# Designing a Minibinder Against a Mixed Greasy and Charged Surface

## The chemical problem

The target was a redox-active protein from Desulfoluna, of the C_GCAxxG_C_C family; the sequence shown may be one domain of it.

Target sequence: MAVSKDEVIKELKGAARQGRISCALALSTAFRCGVTPGEAGTCLDEQGIRIESCQLGLFGYGPGKQKRIQMPETISGEVADWMADRAEAHGHITCSEIFAKAKEDGLSRALLAGACEKTGVKIRACQLGAFF

The site posed a problem of mixed chemistry. Target residues Ala24, Leu25 and Phe31 offered a hydrophobic surface, while Glu11, Arg32, Arg68 and Arg109 surrounded it with charge. A binder had to cover the first without leaving the second poorly matched.

The starting binder was an 81-residue helical minibinder.

Starting binder sequence: GSGSSEEEKEIMNEIIELLDDFLDLKDLGKNTEELENKIGKKLLKVDLEKAMKEAKYAFDEDAAEEVKKIYEKYKEELEAS

Here is the predicted structure of the unmutated complex.
């Protein structure tokens, strides 16, 4: 029983401040509305609401809407193997794949993204559509 | 009609924003006590399991666990008074 598109837009507008919404709040609002992150992202784009505070650190921080990468001191062998497998198979890792790996293994999304940055593995396909 | 439902959603949104700040400070190794108290106070006004699920979807499993820890600590402090 998904809410209507108009209700999704209402909830996203209610969560936004000064035409902006954090990645985290956009995702929780999508969950609350029973829509996918992609559907929420489409609504945000249509309404001119900008996404900020990317949980992977790739954009939306500070006045320049800059990166904020958390560089891990060490990378576990398991994470390194996972990154190598994805890089070899696809040449990149998606935001969705980082979220899924973090969920599956109980790992930090920010640290996984930091591991990608440290090793030069490209991250693509924001779930909310902020980057491709 | 469902003003309390709208109030709970707003409080939940506030919790997610405060959690975002809390996790940033925690990652930097800075003091989080003020944010923990603010989050704890708001958690008393919402369903804890819903807040944990929203934190999980907004952030990750660690954030959901932090919500539970903050709630339990804050409630223990209130019961000790």

Its helix 1 ran across Leu25 and Ala24 through Asn13, Ile16 and Glu17, with Lys9 paired to Glu11 and Asp24 to Arg68. Its helix 3 set Lys53, Glu54 and Tyr57 against Phe31, and Ala58 and Phe59 against Ala24.

The structures were generated by models and the binding effects computed from them; nothing here was measured. Each variant was compared with the template, meaning the best design up to that point.

## Glutamate 17 to leucine

This substitution fell in the middle of binder helix 1. Predicted affinity annotation (glutamate 17 to leucine): improvement over the template. Glu17 had hydrogen-bonded to target Ser22 and lain against Leu25. Leu17 gave up the hydrogen bond but kept the Leu25 contact, and elsewhere binder Asp27 lost its packing on Gln70. An uncharged, greasy side chain probably suited Leu25 better than a carboxylate did. The leucine was carried forward into the template.

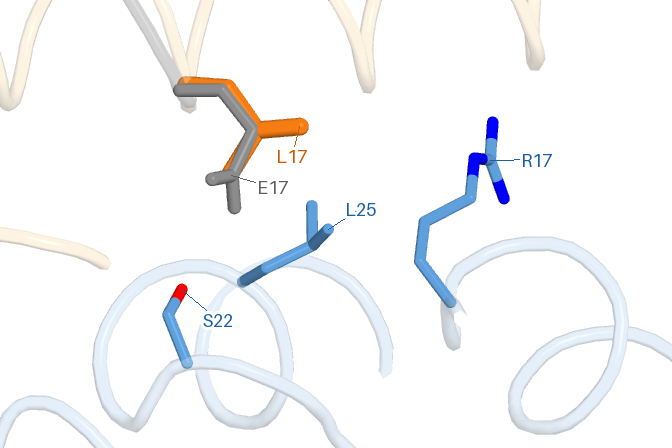
Glutamate 17 to leucine, with the old side chain in gray, the new one in orange, and target residues Arg17, Ser22 and Leu25 in blue. In every panel, a dashed line is a polar contact in that particular model; a bond that most other predictions lack is treated as absent in the text.

## Aspartate 24 to asparagine

The next variant changed a residue further along helix 1. The predicted change in binding for aspartate 24 to asparagine was a decrease. Asp24 had formed a salt bridge with target Arg68; Asn24 made only slight contact with it. The likely reason is charge: asparagine is similar in size but cannot form an ion pair with arginine. The template kept its aspartate.

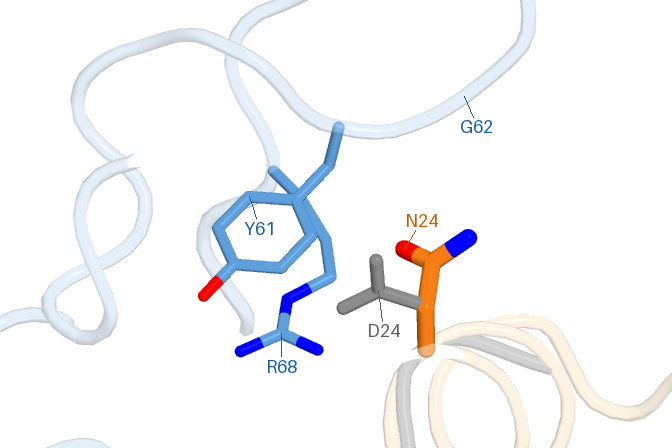
Aspartate 24 to asparagine, with the old binder laid onto the new pose, near target residues Tyr61, Gly62 and Arg68.

## Leucine 17 to glutamate, aspartate 24 to asparagine, leucine 25 to alanine, glutamate 54 to valine

Three of these substitutions lay in helix 1 and the last in helix 3. When introduced together into this binder, they were predicted to impair binding to the target. Glu17 still touched Leu25, and Asn24 exchanged the Arg68 salt bridge for a hydrogen bond to Gln70. Residue 25 had no steady target contact before or after. Val54 stayed against Phe31 but lost Glu54's salt bridge with Arg32. Fewer charge pairs may have contributed, though the combination cannot say which substitution mattered most. The template was unchanged.

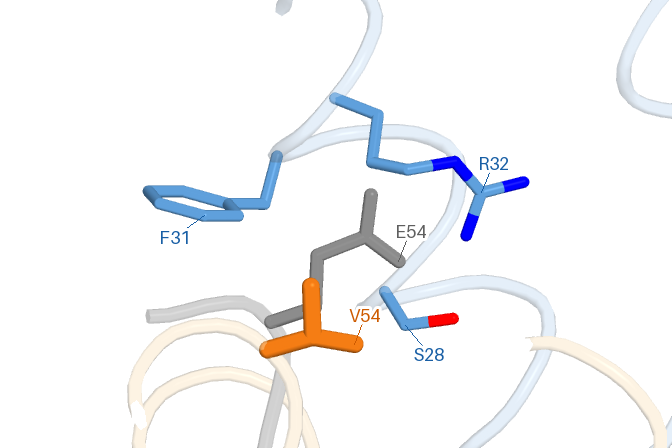
Glutamate 54 to valine, one of the four substitutions, near target residues Ser28, Phe31 and Arg32.

## Lysine 50 to tyrosine

This single substitution sat near the start of helix 3. With lysine 50 to tyrosine, the binder was predicted to bind the target less avidly. Lys50 had made no steady contact with the target, whereas Tyr50 packed against Phe31. A new aromatic contact was therefore not enough. One possible reason is crowding, since Lys53, Glu54 and Tyr57 already shared that phenylalanine. The template kept its lysine.

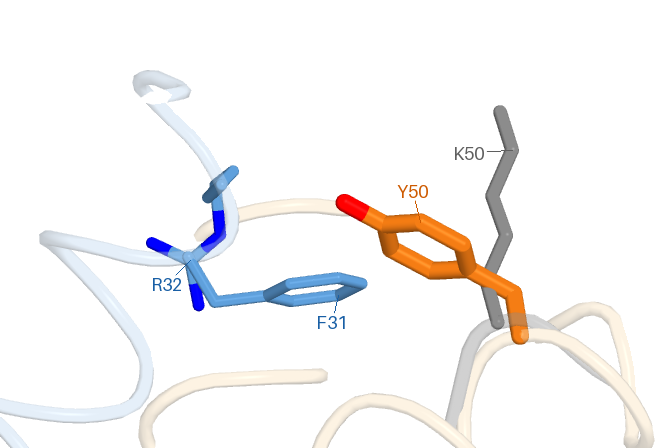
Lysine 50 to tyrosine, near target residues Phe31 and Arg32.

## Alanine 58 to glycine

Here the change was the loss of one methyl group in helix 3. Predicted affinity annotation (alanine 58 to glycine): steep decline from the template. Ala58 had packed on target Ala24, while its backbone hydrogen-bonded to Gln55 and Arg109. The model found no reliable placement for the variant, so its contacts could not be read. Glycine leaves a smaller surface and loosens helices, either of which could have hurt. The alanine stayed.

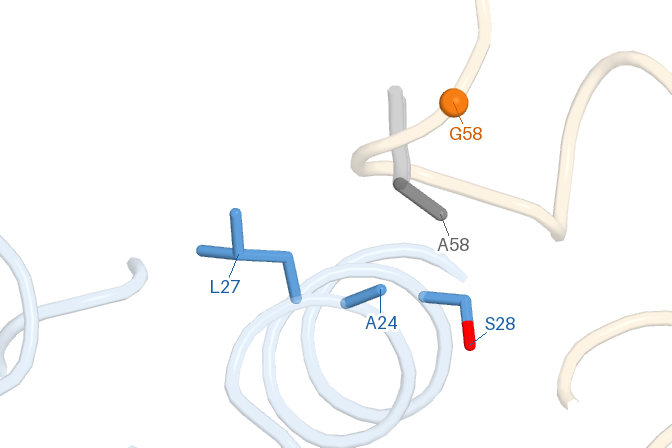
Alanine 58 to glycine, with the variant laid onto the earlier design's pose, near target residues Ala24, Leu27 and Ser28.

## Alanine 58 to serine

The same position was then given a small polar side chain. The predicted change in binding for alanine 58 to serine was a large decrease. Again the packing on Ala24 and the backbone hydrogen bonds had no dependable counterpart, because the variant's pose was uncertain. Serine is close to alanine in size, so its added hydroxyl may have been unwelcome beside Ala24. The template was retained.

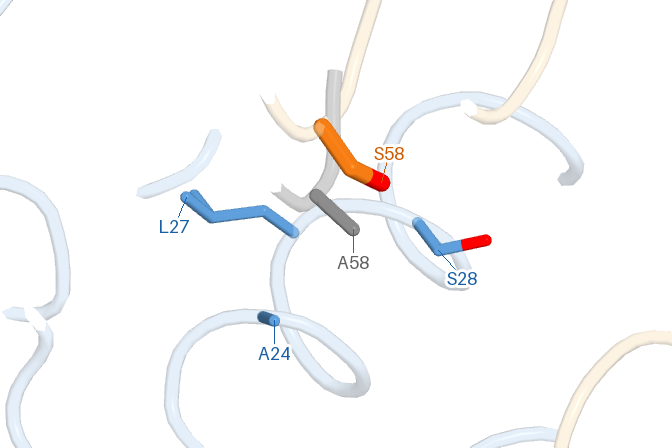
Alanine 58 to serine, near target residues Ala24, Leu27 and Ser28.

## Glycine 1 to serine, lysine 50 to tyrosine, glutamate 54 to leucine, tyrosine 57 to alanine

This variant joined a change at the chain's start to three in helix 3. When introduced together into this binder, the four substitutions were predicted to improve binding to the target. Residue 1 made no steady target contact in either form. Tyr50 now packed on Arg32, Leu54 kept the contact with Phe31 but not the Arg32 salt bridge, and the small Ala57 still touched Phe31. Elsewhere, Glu6 lost its salt bridge with target Lys10, and Lys9 came close to the like-charged Arg32.

Replacing Tyr57 with alanine may have made room for the other side chains. The gain belongs to the set, however, and tyrosine 50 alone had been predicted to weaken the earlier template. All four substitutions were carried forward.

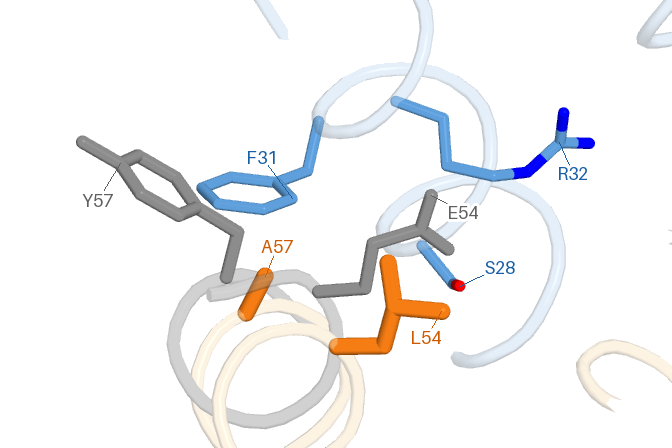
Glutamate 54 to leucine and tyrosine 57 to alanine, near target residues Ser28, Phe31 and Arg32.

## Aspartate 24 to asparagine, in the new template

An earlier substitution was repeated in a changed background. With aspartate 24 to asparagine, the binder was now predicted to bind the target about as before. In this template, Asp24 only grazed Arg68, while Asn24 packed against it. With no salt bridge modelled beforehand, there was probably less charge pairing to lose. The template kept aspartate.

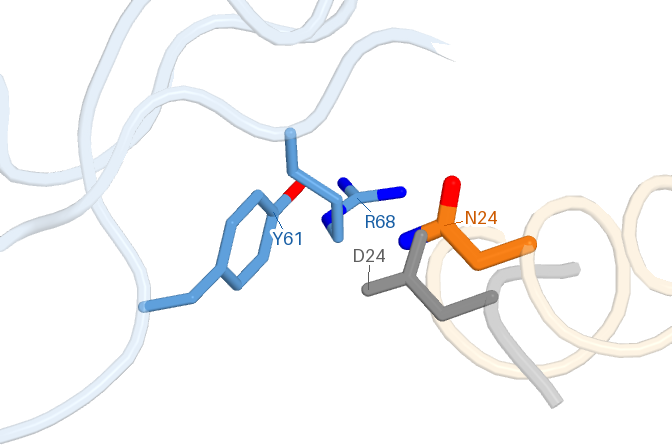
Aspartate 24 to asparagine in the later template, near target residues Tyr61 and Arg68.

## Isoleucine 16 to histidine, tyrosine 50 to methionine, phenylalanine 59 to serine, aspartate 60 to methionine

These substitutions spanned helix 1, helix 3 and the loop after it. Predicted affinity annotation (all four together): steep decline from the template. Ile16 had packed on Ala24, Leu25 and Ser28, Tyr50 on Arg32, and Phe59 on Ala24, with a backbone hydrogen bond to Arg109. Asp60 had lightly touched Leu107, Ser108 and Arg109. No trustworthy pose emerged for the variant. Replacing two hydrophobic contacts with more polar side chains plausibly hurt, but the individual effects remain unknown. The template stood.

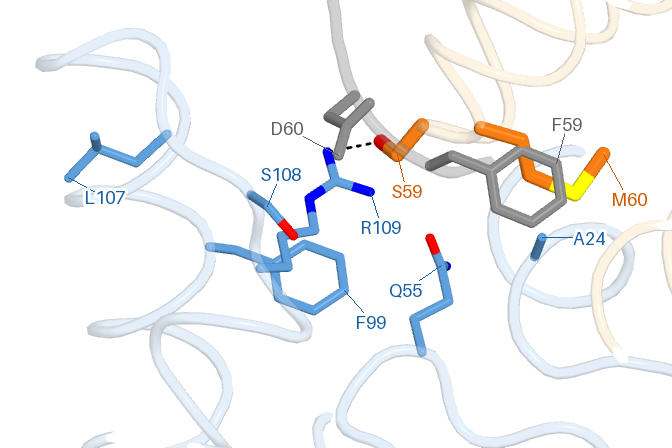
Phenylalanine 59 to serine and aspartate 60 to methionine, near target residues Ala24, Gln55, Phe99, Leu107, Ser108 and Arg109.

## Lysine 53 to threonine

This substitution shortened a helix 3 side chain and removed its charge. The predicted change in binding for lysine 53 to threonine was essentially none. Both Lys53 and Thr53 packed on Phe31, which suggests that the contact did not depend on lysine's charge. The template kept its lysine.

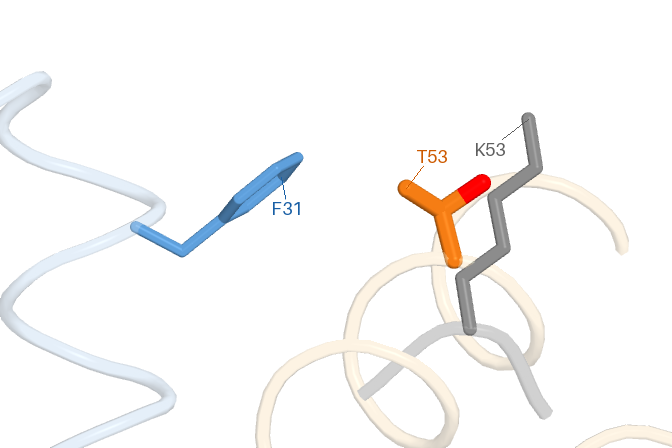
Lysine 53 to threonine, near target residue Phe31.

## Aspartate 20 to alanine, asparagine 31 to aspartate, lysine 38 to isoleucine, lysine 53 to methionine

The four changes were spread over helix 1, a loop, helix 2 and helix 3. When introduced together, they were predicted to impair binding to the target severely. The whole pose shifted. Residue 20 moved from the edge of Ser22 and Ala24 to that of Gln55 and Arg109, and Ile38 gained packing on Leu111. Met53 lost Phe31, and Lys9 lost its packing on Glu11 and Arg32. Residue 31 had no steady contact in either form. The new hydrophobic side chains may have favored a different docking, but no single one can be blamed. The template was kept.

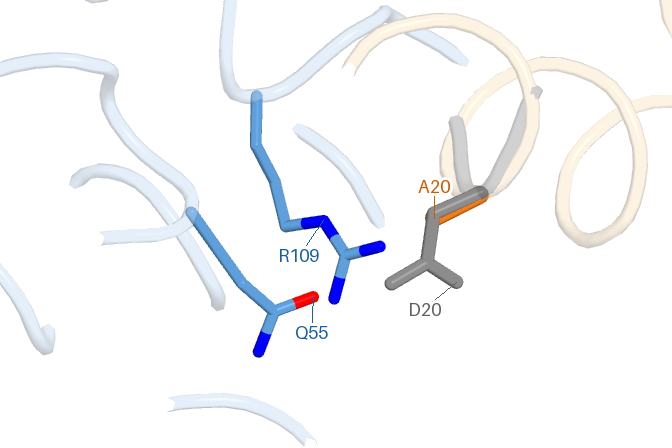
Aspartate 20 to alanine, with the old binder laid onto the new pose, near target residues Gln55 and Arg109.

## Phenylalanine 59 to tyrosine

This substitution added one hydroxyl at the end of helix 3. With phenylalanine 59 to tyrosine, the binder was predicted to bind the target less avidly. Tyr59 kept the packing on Ala24 and the backbone hydrogen bond to Arg109, and added contact with Gln55; Glu6 also regained its salt bridge with target Lys10. The contacts alone do not explain the decline, though the extra polar group may have carried a cost. Phenylalanine remained.

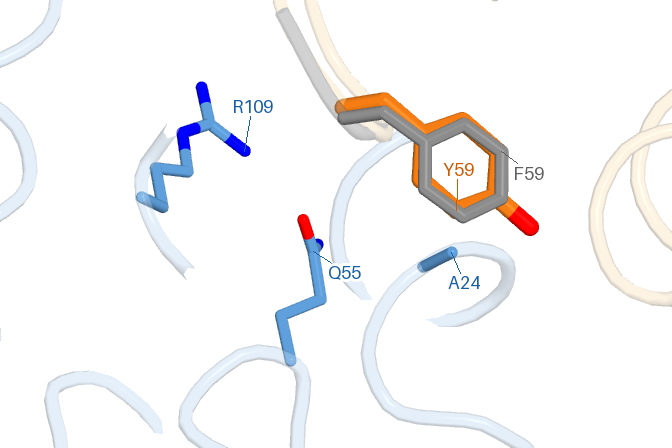
Phenylalanine 59 to tyrosine, near target residues Ala24, Gln55 and Arg109.

## Asparagine 13 to aspartate

Here a neutral side chain in helix 1 became a negative one. Predicted affinity annotation (asparagine 13 to aspartate): improvement over the template. Both residues packed on Leu25. Elsewhere, Asp27 gained packing on Ser108 and Phe59 on Arg109, while Lys9 lost its packing on Glu11 and Arg32. A negative charge may suit the neighborhood of Arg32, although no direct salt bridge was modelled. Aspartate 13 joined the template.

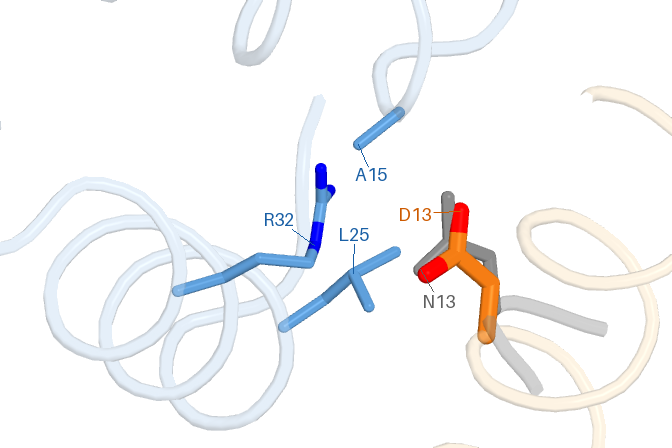
Asparagine 13 to aspartate, near target residues Ala15, Leu25 and Arg32.

## Lysine 53 to glutamine

Position 53 was changed again, this time to a longer neutral side chain. The predicted change in binding for lysine 53 to glutamine was essentially none. Gln53 packed on Phe31 as Lys53 had, another sign that the charge was dispensable there. The template kept lysine.

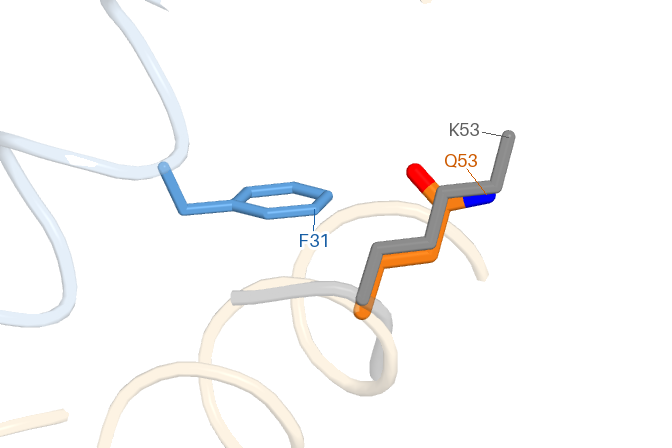
Lysine 53 to glutamine, near target residue Phe31.

## Alanine 58 to leucine

This substitution enlarged the small side chain in helix 3. When introduced into this binder, alanine 58 to leucine was predicted to impair binding to the target severely. Ala58 had packed on Ala24 and Ser28, with a backbone hydrogen bond to Gln55. The leucine variant had no dependable pose. Its bulk was probably too great for a spot that alanine filled closely. The alanine stayed.

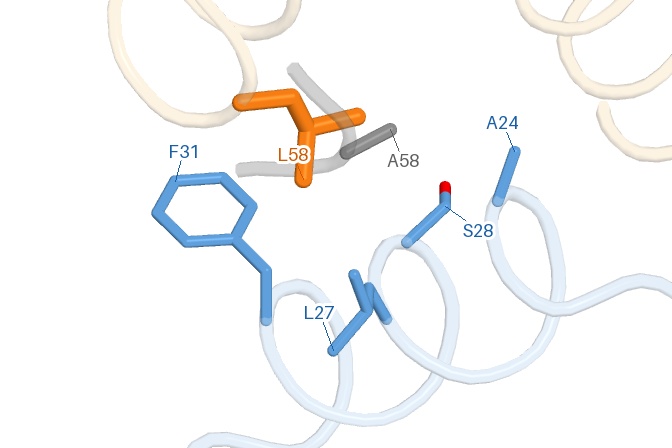
Alanine 58 to leucine, near target residues Ala24, Leu27, Ser28 and Phe31.

## Leucine 48 to valine

The last variant trimmed a side chain at the start of helix 3. With leucine 48 to valine, the binder was predicted to bind the target about as before. Neither residue made steady contact with the target, which fits the lack of effect. The template was unchanged.

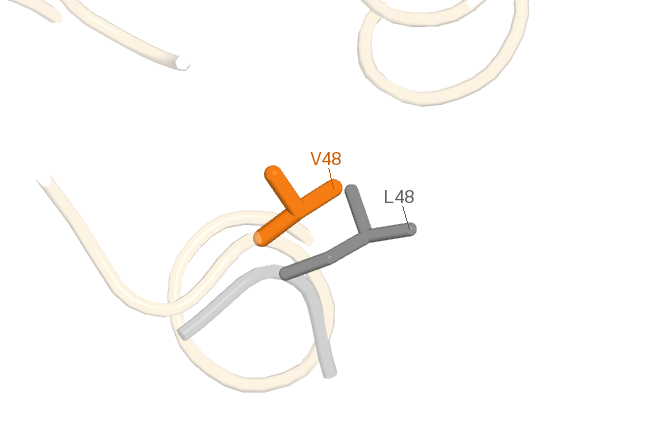
Leucine 48 to valine, with no target residue close enough to be drawn.

## The best design

The overall best was therefore the template formed at asparagine 13 to aspartate. It also carried leucine 17, serine 1, tyrosine 50, leucine 54 and alanine 57, and was predicted to bind far better than the starting binder.

Final binder sequence: SSGSSEEEKEIMDEIILLLDDFLDLKDLGKNTEELENKIGKKLLKVDLEYAMKLAKAAFDEDAAEEVKKIYEKYKEELEAS

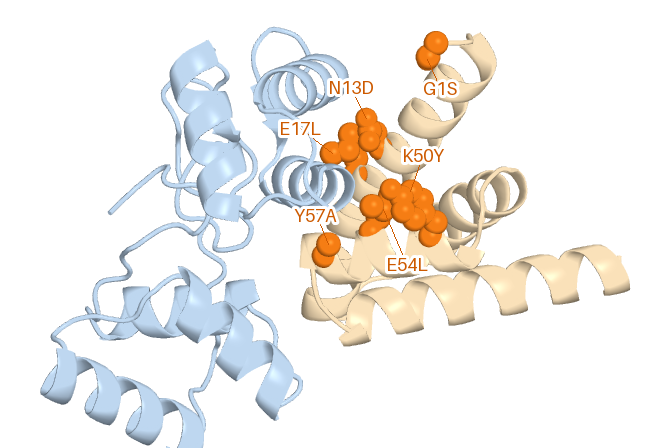
The whole final complex, with the target in pale blue, the binder in pale orange, and the side chains that differ from the start as orange spheres.

## What this target wants from a binder

The predictions favor a hydrophobic core with charge placed around it. In helix 1, leucine at 17 suited target Leu25 better than glutamate, and aspartate at 13 was preferred to asparagine. Ile16 covered Ala24 and Leu25 in the final model, but it was replaced only as part of a group, so its own importance is unproven.

In helix 3, position 58 was the most exacting. It called for alanine: glycine, serine and leucine were each predicted to be much worse. Position 59 favored phenylalanine over tyrosine. Around Phe31 and Arg32, the set containing Tyr50, Leu54 and Ala57 worked together, and tyrosine 50 should not be assumed to help by itself. Position 53 was forgiving, since lysine, threonine and glutamine all packed on Phe31 with similar predicted binding.

Charge mattered according to context. Asp24 was worth keeping where it paired with Arg68, as it did again in the final model, yet asparagine cost nothing when that pairing was absent. Lys9 met Glu11 in the final model, and Asp60 met Arg109, but neither pairing was tested alone.

The predictions advise against changing the size or polarity of residue 58, adding a hydroxyl at 59, or judging a substitution by its count of new contacts.